# Side-chain swaps in a minibinder for a YokE-like PH domain

The target is a YokE-like PH domain-containing protein from Bacilli.

Target sequence: MLISKSMINHFTRSFSDEDTVICYADSQTLSGASNKAILIMNHSTLHILFFNVTLSKVIQQVELSFTDFHDETFSNNPFALSSTWSFYIGKSKWRFRIMKKILTLGDMQKEFIIRIQEKIR

Starting binder sequence: MIENLTEEELEAYILDAIDLAEQIEVARRMGILEEFVKENRFHIKRLIAVIEVYGVNSRTARAYRILKEALEKFQ

Predicted complex (target, then binder):
């Protein structure tokens, strides 16, 4: 299965405004490779679209407010191809693995990561 | 350094290796494999080394083969 800008745009059309960043990620909040996700972030909220393994269908949508985040962390290992973004809402830990670059997505992953880093500062 | 990875660090590298191998296959289909491998030489070498230190297994075998073959082809 190939992730692409057109696939992402198809599923995120209704979320697009000028201050929104979008990336592909693996959710490590739930177990297994079936936790493929698209992350959509503006200045106040994170929307998460969870997909089936073939990336053909959204199986769950979640909206999270940044005002509810605590113990937020972001991995910055320069020798790794991916980063990890973690935070708590109540007692629930959310963790995402984000590839720093995905060939078919241009700069989308990088721009999302920059926004995370700016947010945590 | 490679010899002292935590379980979490090792898992992250293994997932990176699997994903990079998939991106190599995408780069091949797009006709940009040589450029992609040269751009990612450091990461390819590092991930091969991690897999070799901790052992090739059923989970990493395919990724390991793809990474090794790509590096050998475009040294």

All structures and outcomes here are computed predictions that have not been checked by experiment.

1. The first variant combines D16W and Q23W in the binder's first helix. D16 forms a salt bridge with target R97 and hydrogen-bonds to S82 and the L81 backbone, while Q23 bonds to the target backbone at K101 and L103. The variant's engagement with the target likely fades sharply. No reliable bound arrangement emerges, plausibly because bulky tryptophans cannot reproduce those polar links.

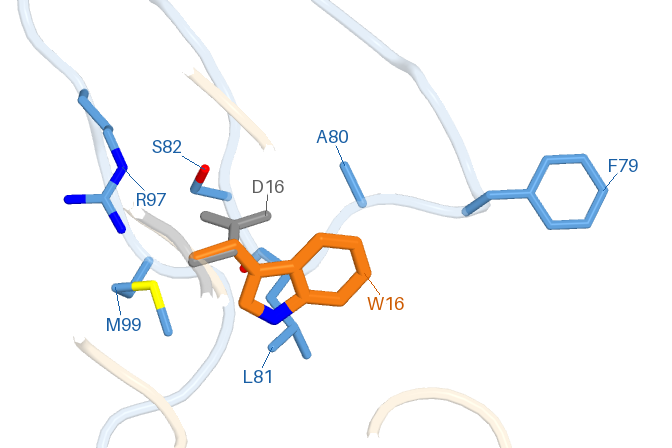
D16W overlaid on the earlier pose near target L81, S82 and R97, with the old side chain gray, the new one orange and target residues blue. Only one of the repeated predictions is pictured each time, with dashes for its possible hydrogen bonds; the text counts only contacts that most of the models share.

2. E8D shortens a residue that grazes target R95, and F36H changes a second-helix ring resting against target L103. The binder is predicted to end up binding about as well as before, so neither swap is kept. D8 makes no lasting contact, while H36 still meets L103, suggesting that another ring can serve here.

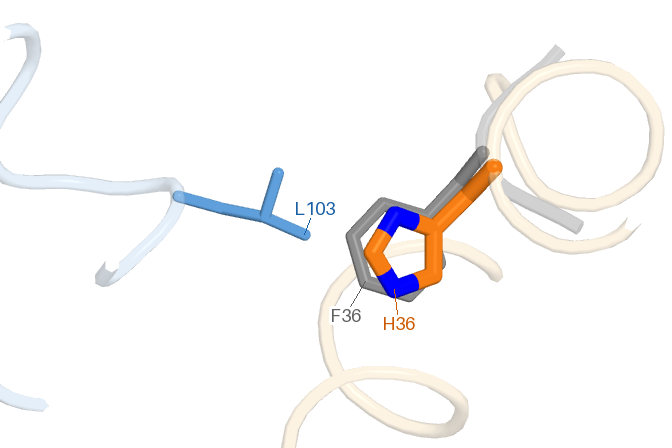
F36H beside target L103.

3. E8D, near target R95, now comes with R46L, which replaces a second-helix arginine lying against target F79. What the pair produces is tighter predicted binding, making this the best design so far. D8 and L46 only brush R95 and F79, respectively, so the contacts do not explain the gain.

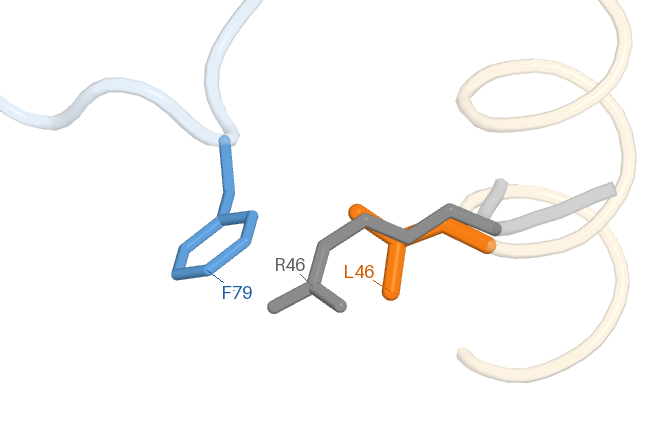
R46L beside target F79.

4. Next come D19W and L47N. Binder D19 pairs with target R97 and touches M99, but sits near the similarly charged D26; binder L47 skims target L81. Engagement likely falls steeply, and both swaps are dropped. W19 lies against target M99 and I102, and N47 still skims L81. The added hydrophobic contact may not repay the lost salt bridge, though N47 could also contribute.

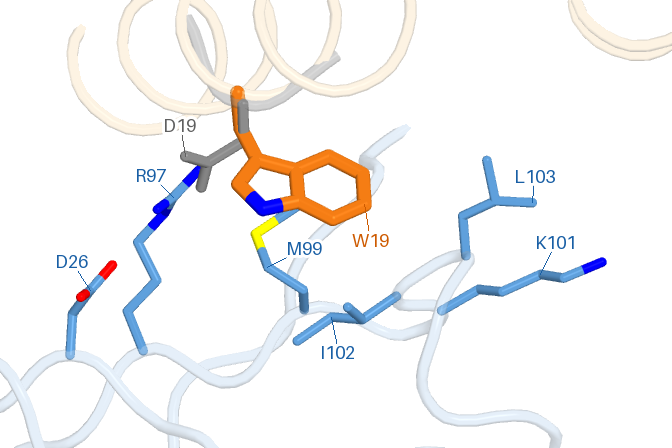
D19W among target D26, R97, M99 and I102.

5. L20K and E22G alter the first helix, where L20 nestles against target L81 and E22 has no regular partner. The binder is expected to end up binding far worse, and its placement becomes uncertain. Lysine probably suits the hydrophobic contact poorly, and glycine may loosen the helix.

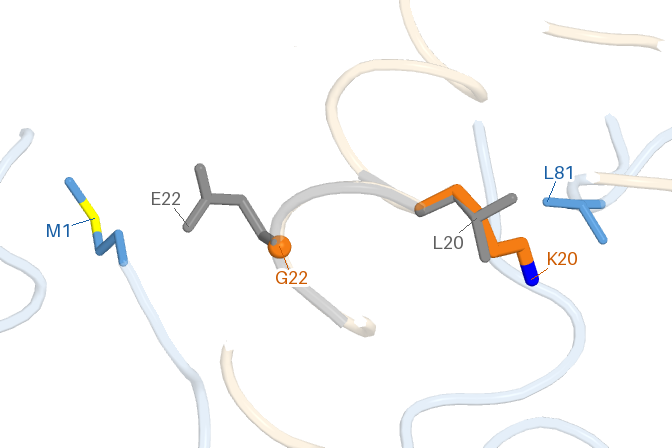
L20K and E22G overlaid on the earlier pose, with target M1 and L81.

6. D8E restores glutamate at the edge of target R95, while L20G removes the side chain that meets target L81. The result is much weaker predicted binding, with no dependable bound structure. Losing leucine's packing and helix-forming tendency seems the likelier cause, although the swaps are not separated.

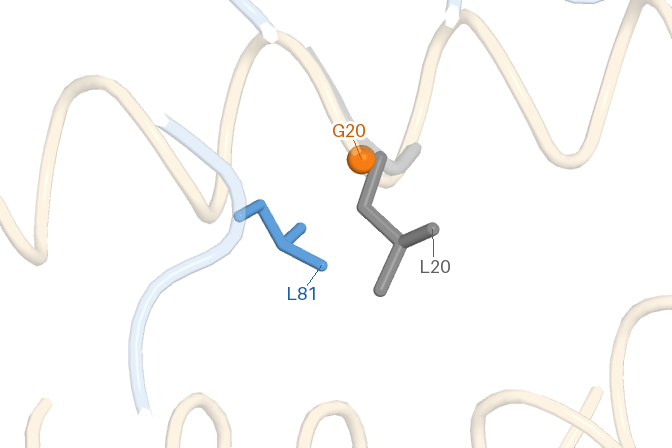
L20G beside target L81.

7. F36N alone replaces the ring against target L103 with a small amide. The variant's engagement likely remains steady, and F36 stays. N36 hardly reaches L103, which suggests that close packing from this position contributes little.

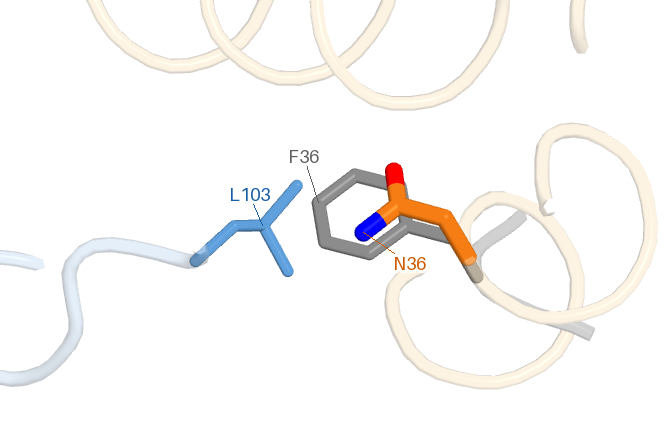
F36N beside target L103.

8. Q23F replaces a hydrogen-bond partner of the target's L103 backbone, and H43L replaces a second-helix histidine against target L81. The binder ends up binding far worse in the prediction, without a trustworthy position on the target. Phenylalanine's side chain cannot supply glutamine's hydrogen bond, a plausible cause, though H43L may share the blame.

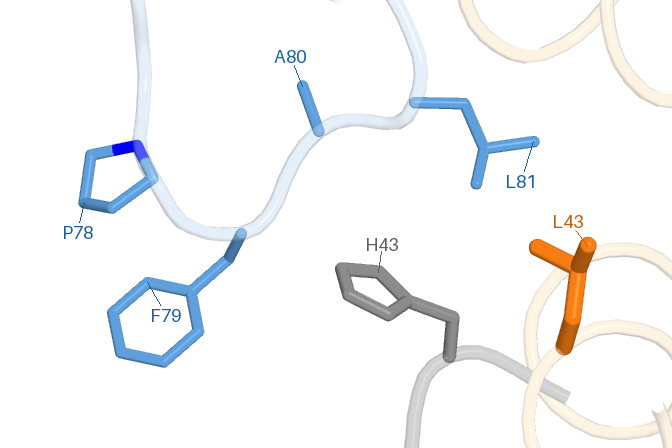
H43L near target P78, F79, A80 and L81.

9. H43F changes that same neighbor of target L81, and I51A trims a second-helix residue with no lasting target contact. What they produce is weaker predicted binding. F43 contacts target F79 and L81, but binder Y13 loses a hydrogen bond to target N77. The larger ring may shift the fit against this loop, or alanine may weaken the binder's own packing.

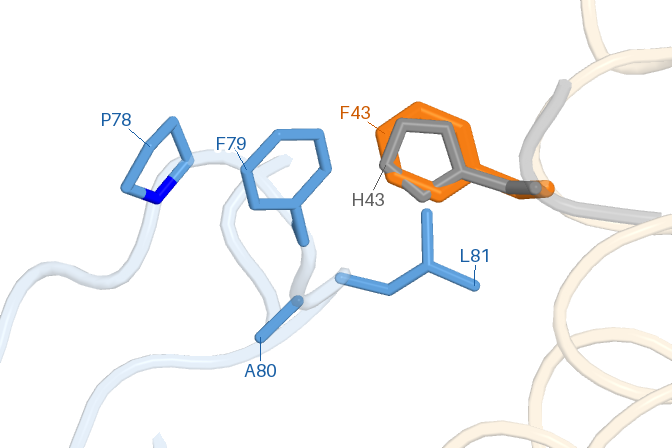
H43F near target P78, F79, A80 and L81.

10. A27W and H43W put tryptophans where binder A27 grazes target L103 and binder H43 leans on target L81. Engagement likely drops greatly. No convincing complex forms, perhaps because one or both rings need more room than these target loops allow.

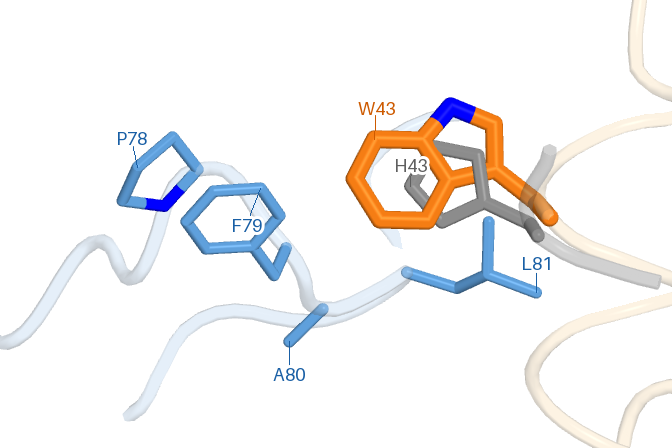
H43W beside the target loop from P78 to L81.

11. D19L and Q23V make two polar positions hydrophobic. D19 holds a salt bridge to target R97, and Q23 bonds to the target's L103 backbone. The binder is predicted to end up binding far worse, with no clear placement. Neither new side chain can hydrogen-bond, so polar target groups may be left without partners.

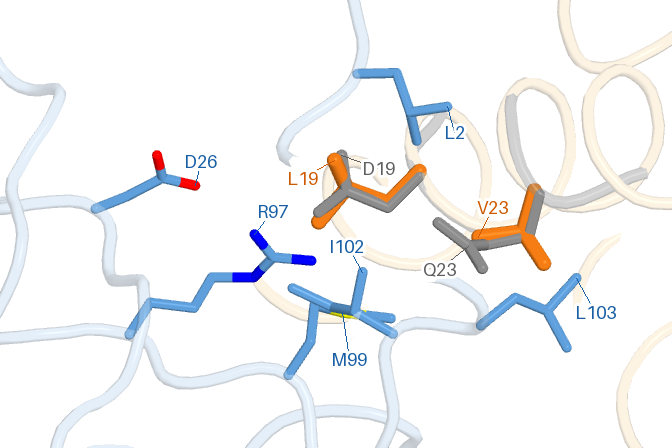
D19L and Q23V overlaid on the earlier pose, with target D26, R97, M99 and L103.

12. L15G and D19S shrink two first-helix residues. L15 touches target R97 through both its side chain and a backbone hydrogen bond; D19 pairs with R97 close to target D26. What these swaps produce is tighter predicted binding, and both join the best design so far. G15 keeps the backbone bond, while S19 hydrogen-bonds to R97 and still meets target M99. Binder D8 gains a salt bridge to target R95 and binder Q23 a bond to the target's K101 backbone, although binder Y13 loses its bond to target N77. Serine plausibly relieves repulsion from D26, and glycine may allow a closer fit, but neither can be credited alone.

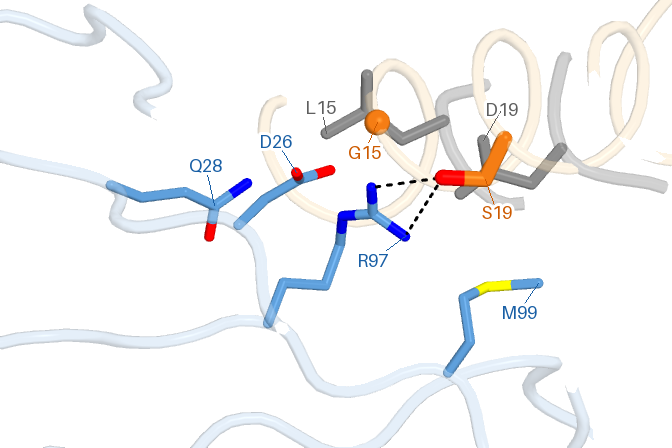
L15G and D19S with target D26, Q28, R97 and M99.

13. D16E lengthens the aspartate contacting target L81, S82 and R97, while A27L enlarges a residue just reaching target L103. Engagement likely weakens drastically, and the bound geometry is unresolved. Glutamate preserves the charge, so position 16 may need aspartate's exact reach, or L27 may crowd the target.

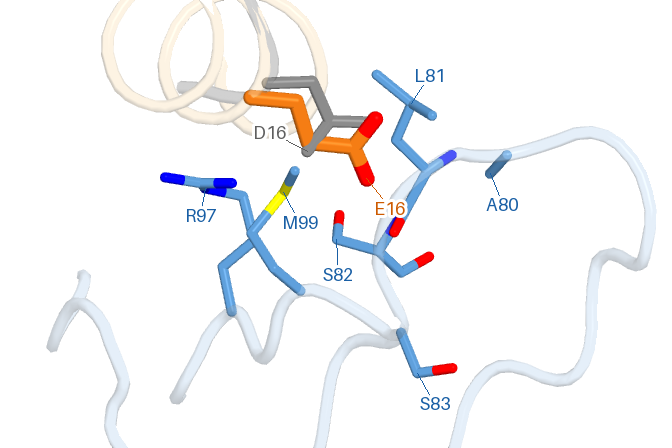
D16E overlaid on the earlier pose near target L81, S82 and R97.

14. D16Y replaces the partner of target S82 and R97, and L20I reshapes the side chain against target L81. The binder is expected to end up binding far worse and cannot be placed reliably. Losing the salt bridge is a likely reason, though isoleucine's branching near the backbone may also fit poorly.

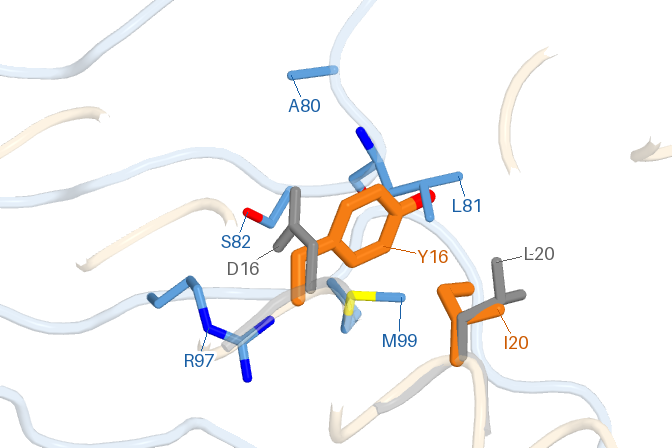
D16Y and L20I overlaid on the earlier pose, with target L81, S82 and R97.

15. A12Q alone extends a first-helix alanine that lightly contacts target Q28, T84 and R97. What it produces is tighter predicted binding, so Q12 enters the best design so far. Glutamine hydrogen-bonds to the side chain and backbone of target S82 and rests against T84. Binder Y13 now bonds to target N77 and touches A80, while binder D16 adds a bond to the S82 backbone. The amide apparently reaches polar groups that alanine cannot, which may settle its neighbors too.

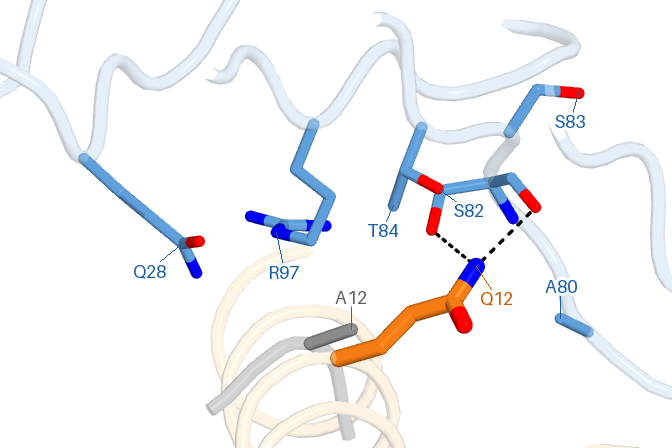
A12Q among target Q28, S82, T84 and R97.

16. E11R and E22K reverse two first-helix charges; E11 brushes target Q28, and E22 has no consistent contact. Engagement likely holds level, and neither swap is carried forward. R11 presses against Q28 but approaches the target's positive R95, K22 sits near target K36, and binder D8 loses its packing against R95. Repulsion may offset the added contact.

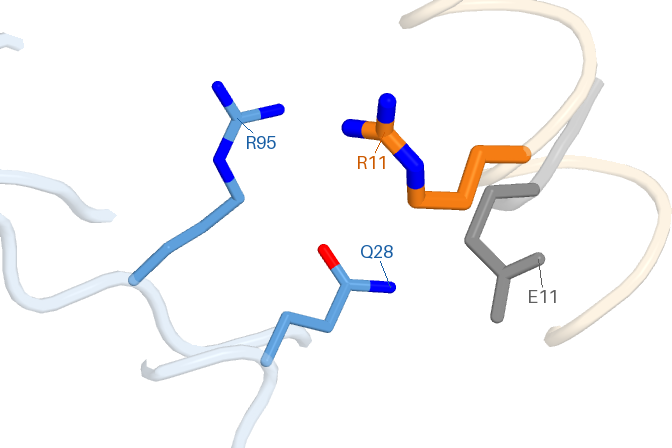
E11R with target Q28 and R95.

17. Q12E puts a charge on the residue contacting target S82 and T84, and G15L restores leucine where the binder backbone bonds to target R97. The binder ends up binding far worse in the prediction. L15 keeps that bond and again lies along R97, but E12 loses the S82 bonds and only grazes target T84 and R95. Binder D8 and Y13 also lose packing against target R95 and A80, respectively. Glutamate lacks the amide's hydrogen-bond donor, which may explain the loss, though leucine's bulk could contribute.

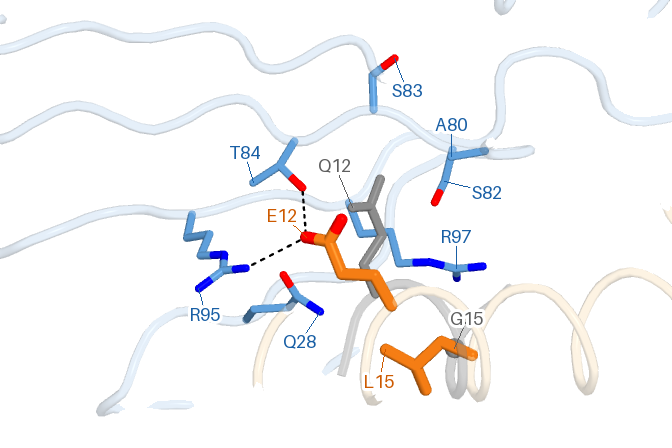
Q12E and G15L with target S82, T84, R95 and R97.

18. D8Q neutralizes the salt-bridge partner of target R95, and L20W enlarges the residue against target L81. The pair produces much weaker predicted binding. Q8 scarcely reaches R95, while W20 contacts target L81 and M99. Binder V26 takes over from M30 and I32 against target L103, and binder Q12 loses its packing on target T84. Tryptophan may wedge the binder out of position, compounding the lost charge pairing.

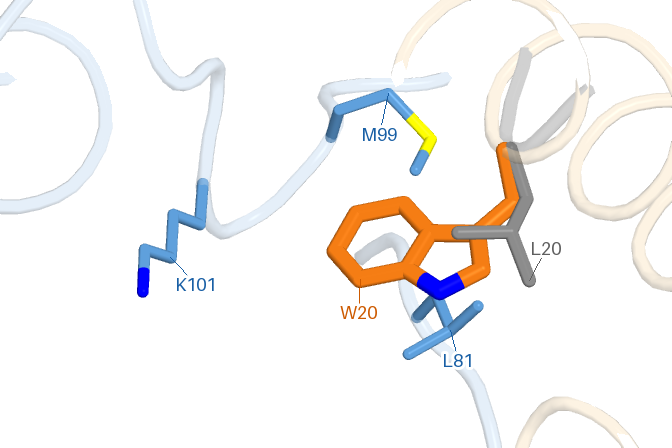
L20W with target L81, M99 and K101.

The best design overall is variant 15, which carries E8D, A12Q, L15G, D19S and R46L. Its interface is confidently modelled, and it is predicted to bind far better than the start.

Final binder sequence: MIENLTEDELEQYIGDAISLAEQIEVARRMGILEEFVKENRFHIKLLIAVIEVYGVNSRTARAYRILKEALEKFQ

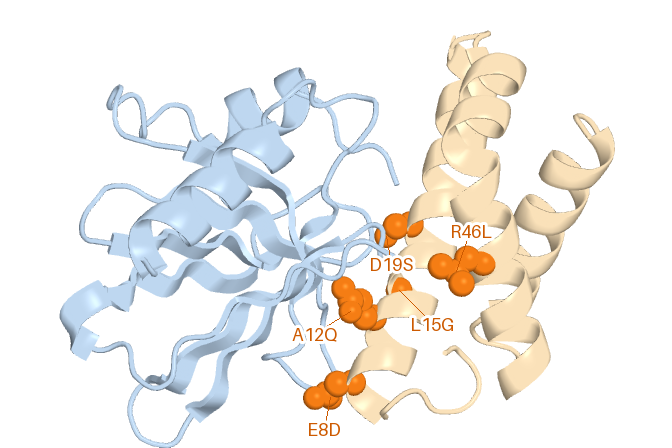
The final complex, with the target pale blue, the binder pale orange and side chains that differ from the start as orange spheres.

The predictions favor a first helix with closely fitted polar groups facing the target's strands: aspartate at 16 for target S82 and R97, glutamine at 12 for S82 and T84, and aspartate at 8 for R95. They also favor glycine at 15 together with a small, neutral hydrogen-bonding residue at 19, serving target R97 without repelling D26. Glutamine at 23 links to the target backbone at K101 and L103. Of these preferences, only Q12 is isolated by a single swap.

Against the target's loops, the favored design places binder L20 and H43 on target L81, binder F42 on target F79, and binder M30, I32 and the more tolerant position 36 on target L103. The predictions argue against replacing D16 or L20, putting an acid at 12, or making 19 or 23 hydrophobic. Extra bulk is also risky: every variant that adds tryptophan is predicted to bind far worse.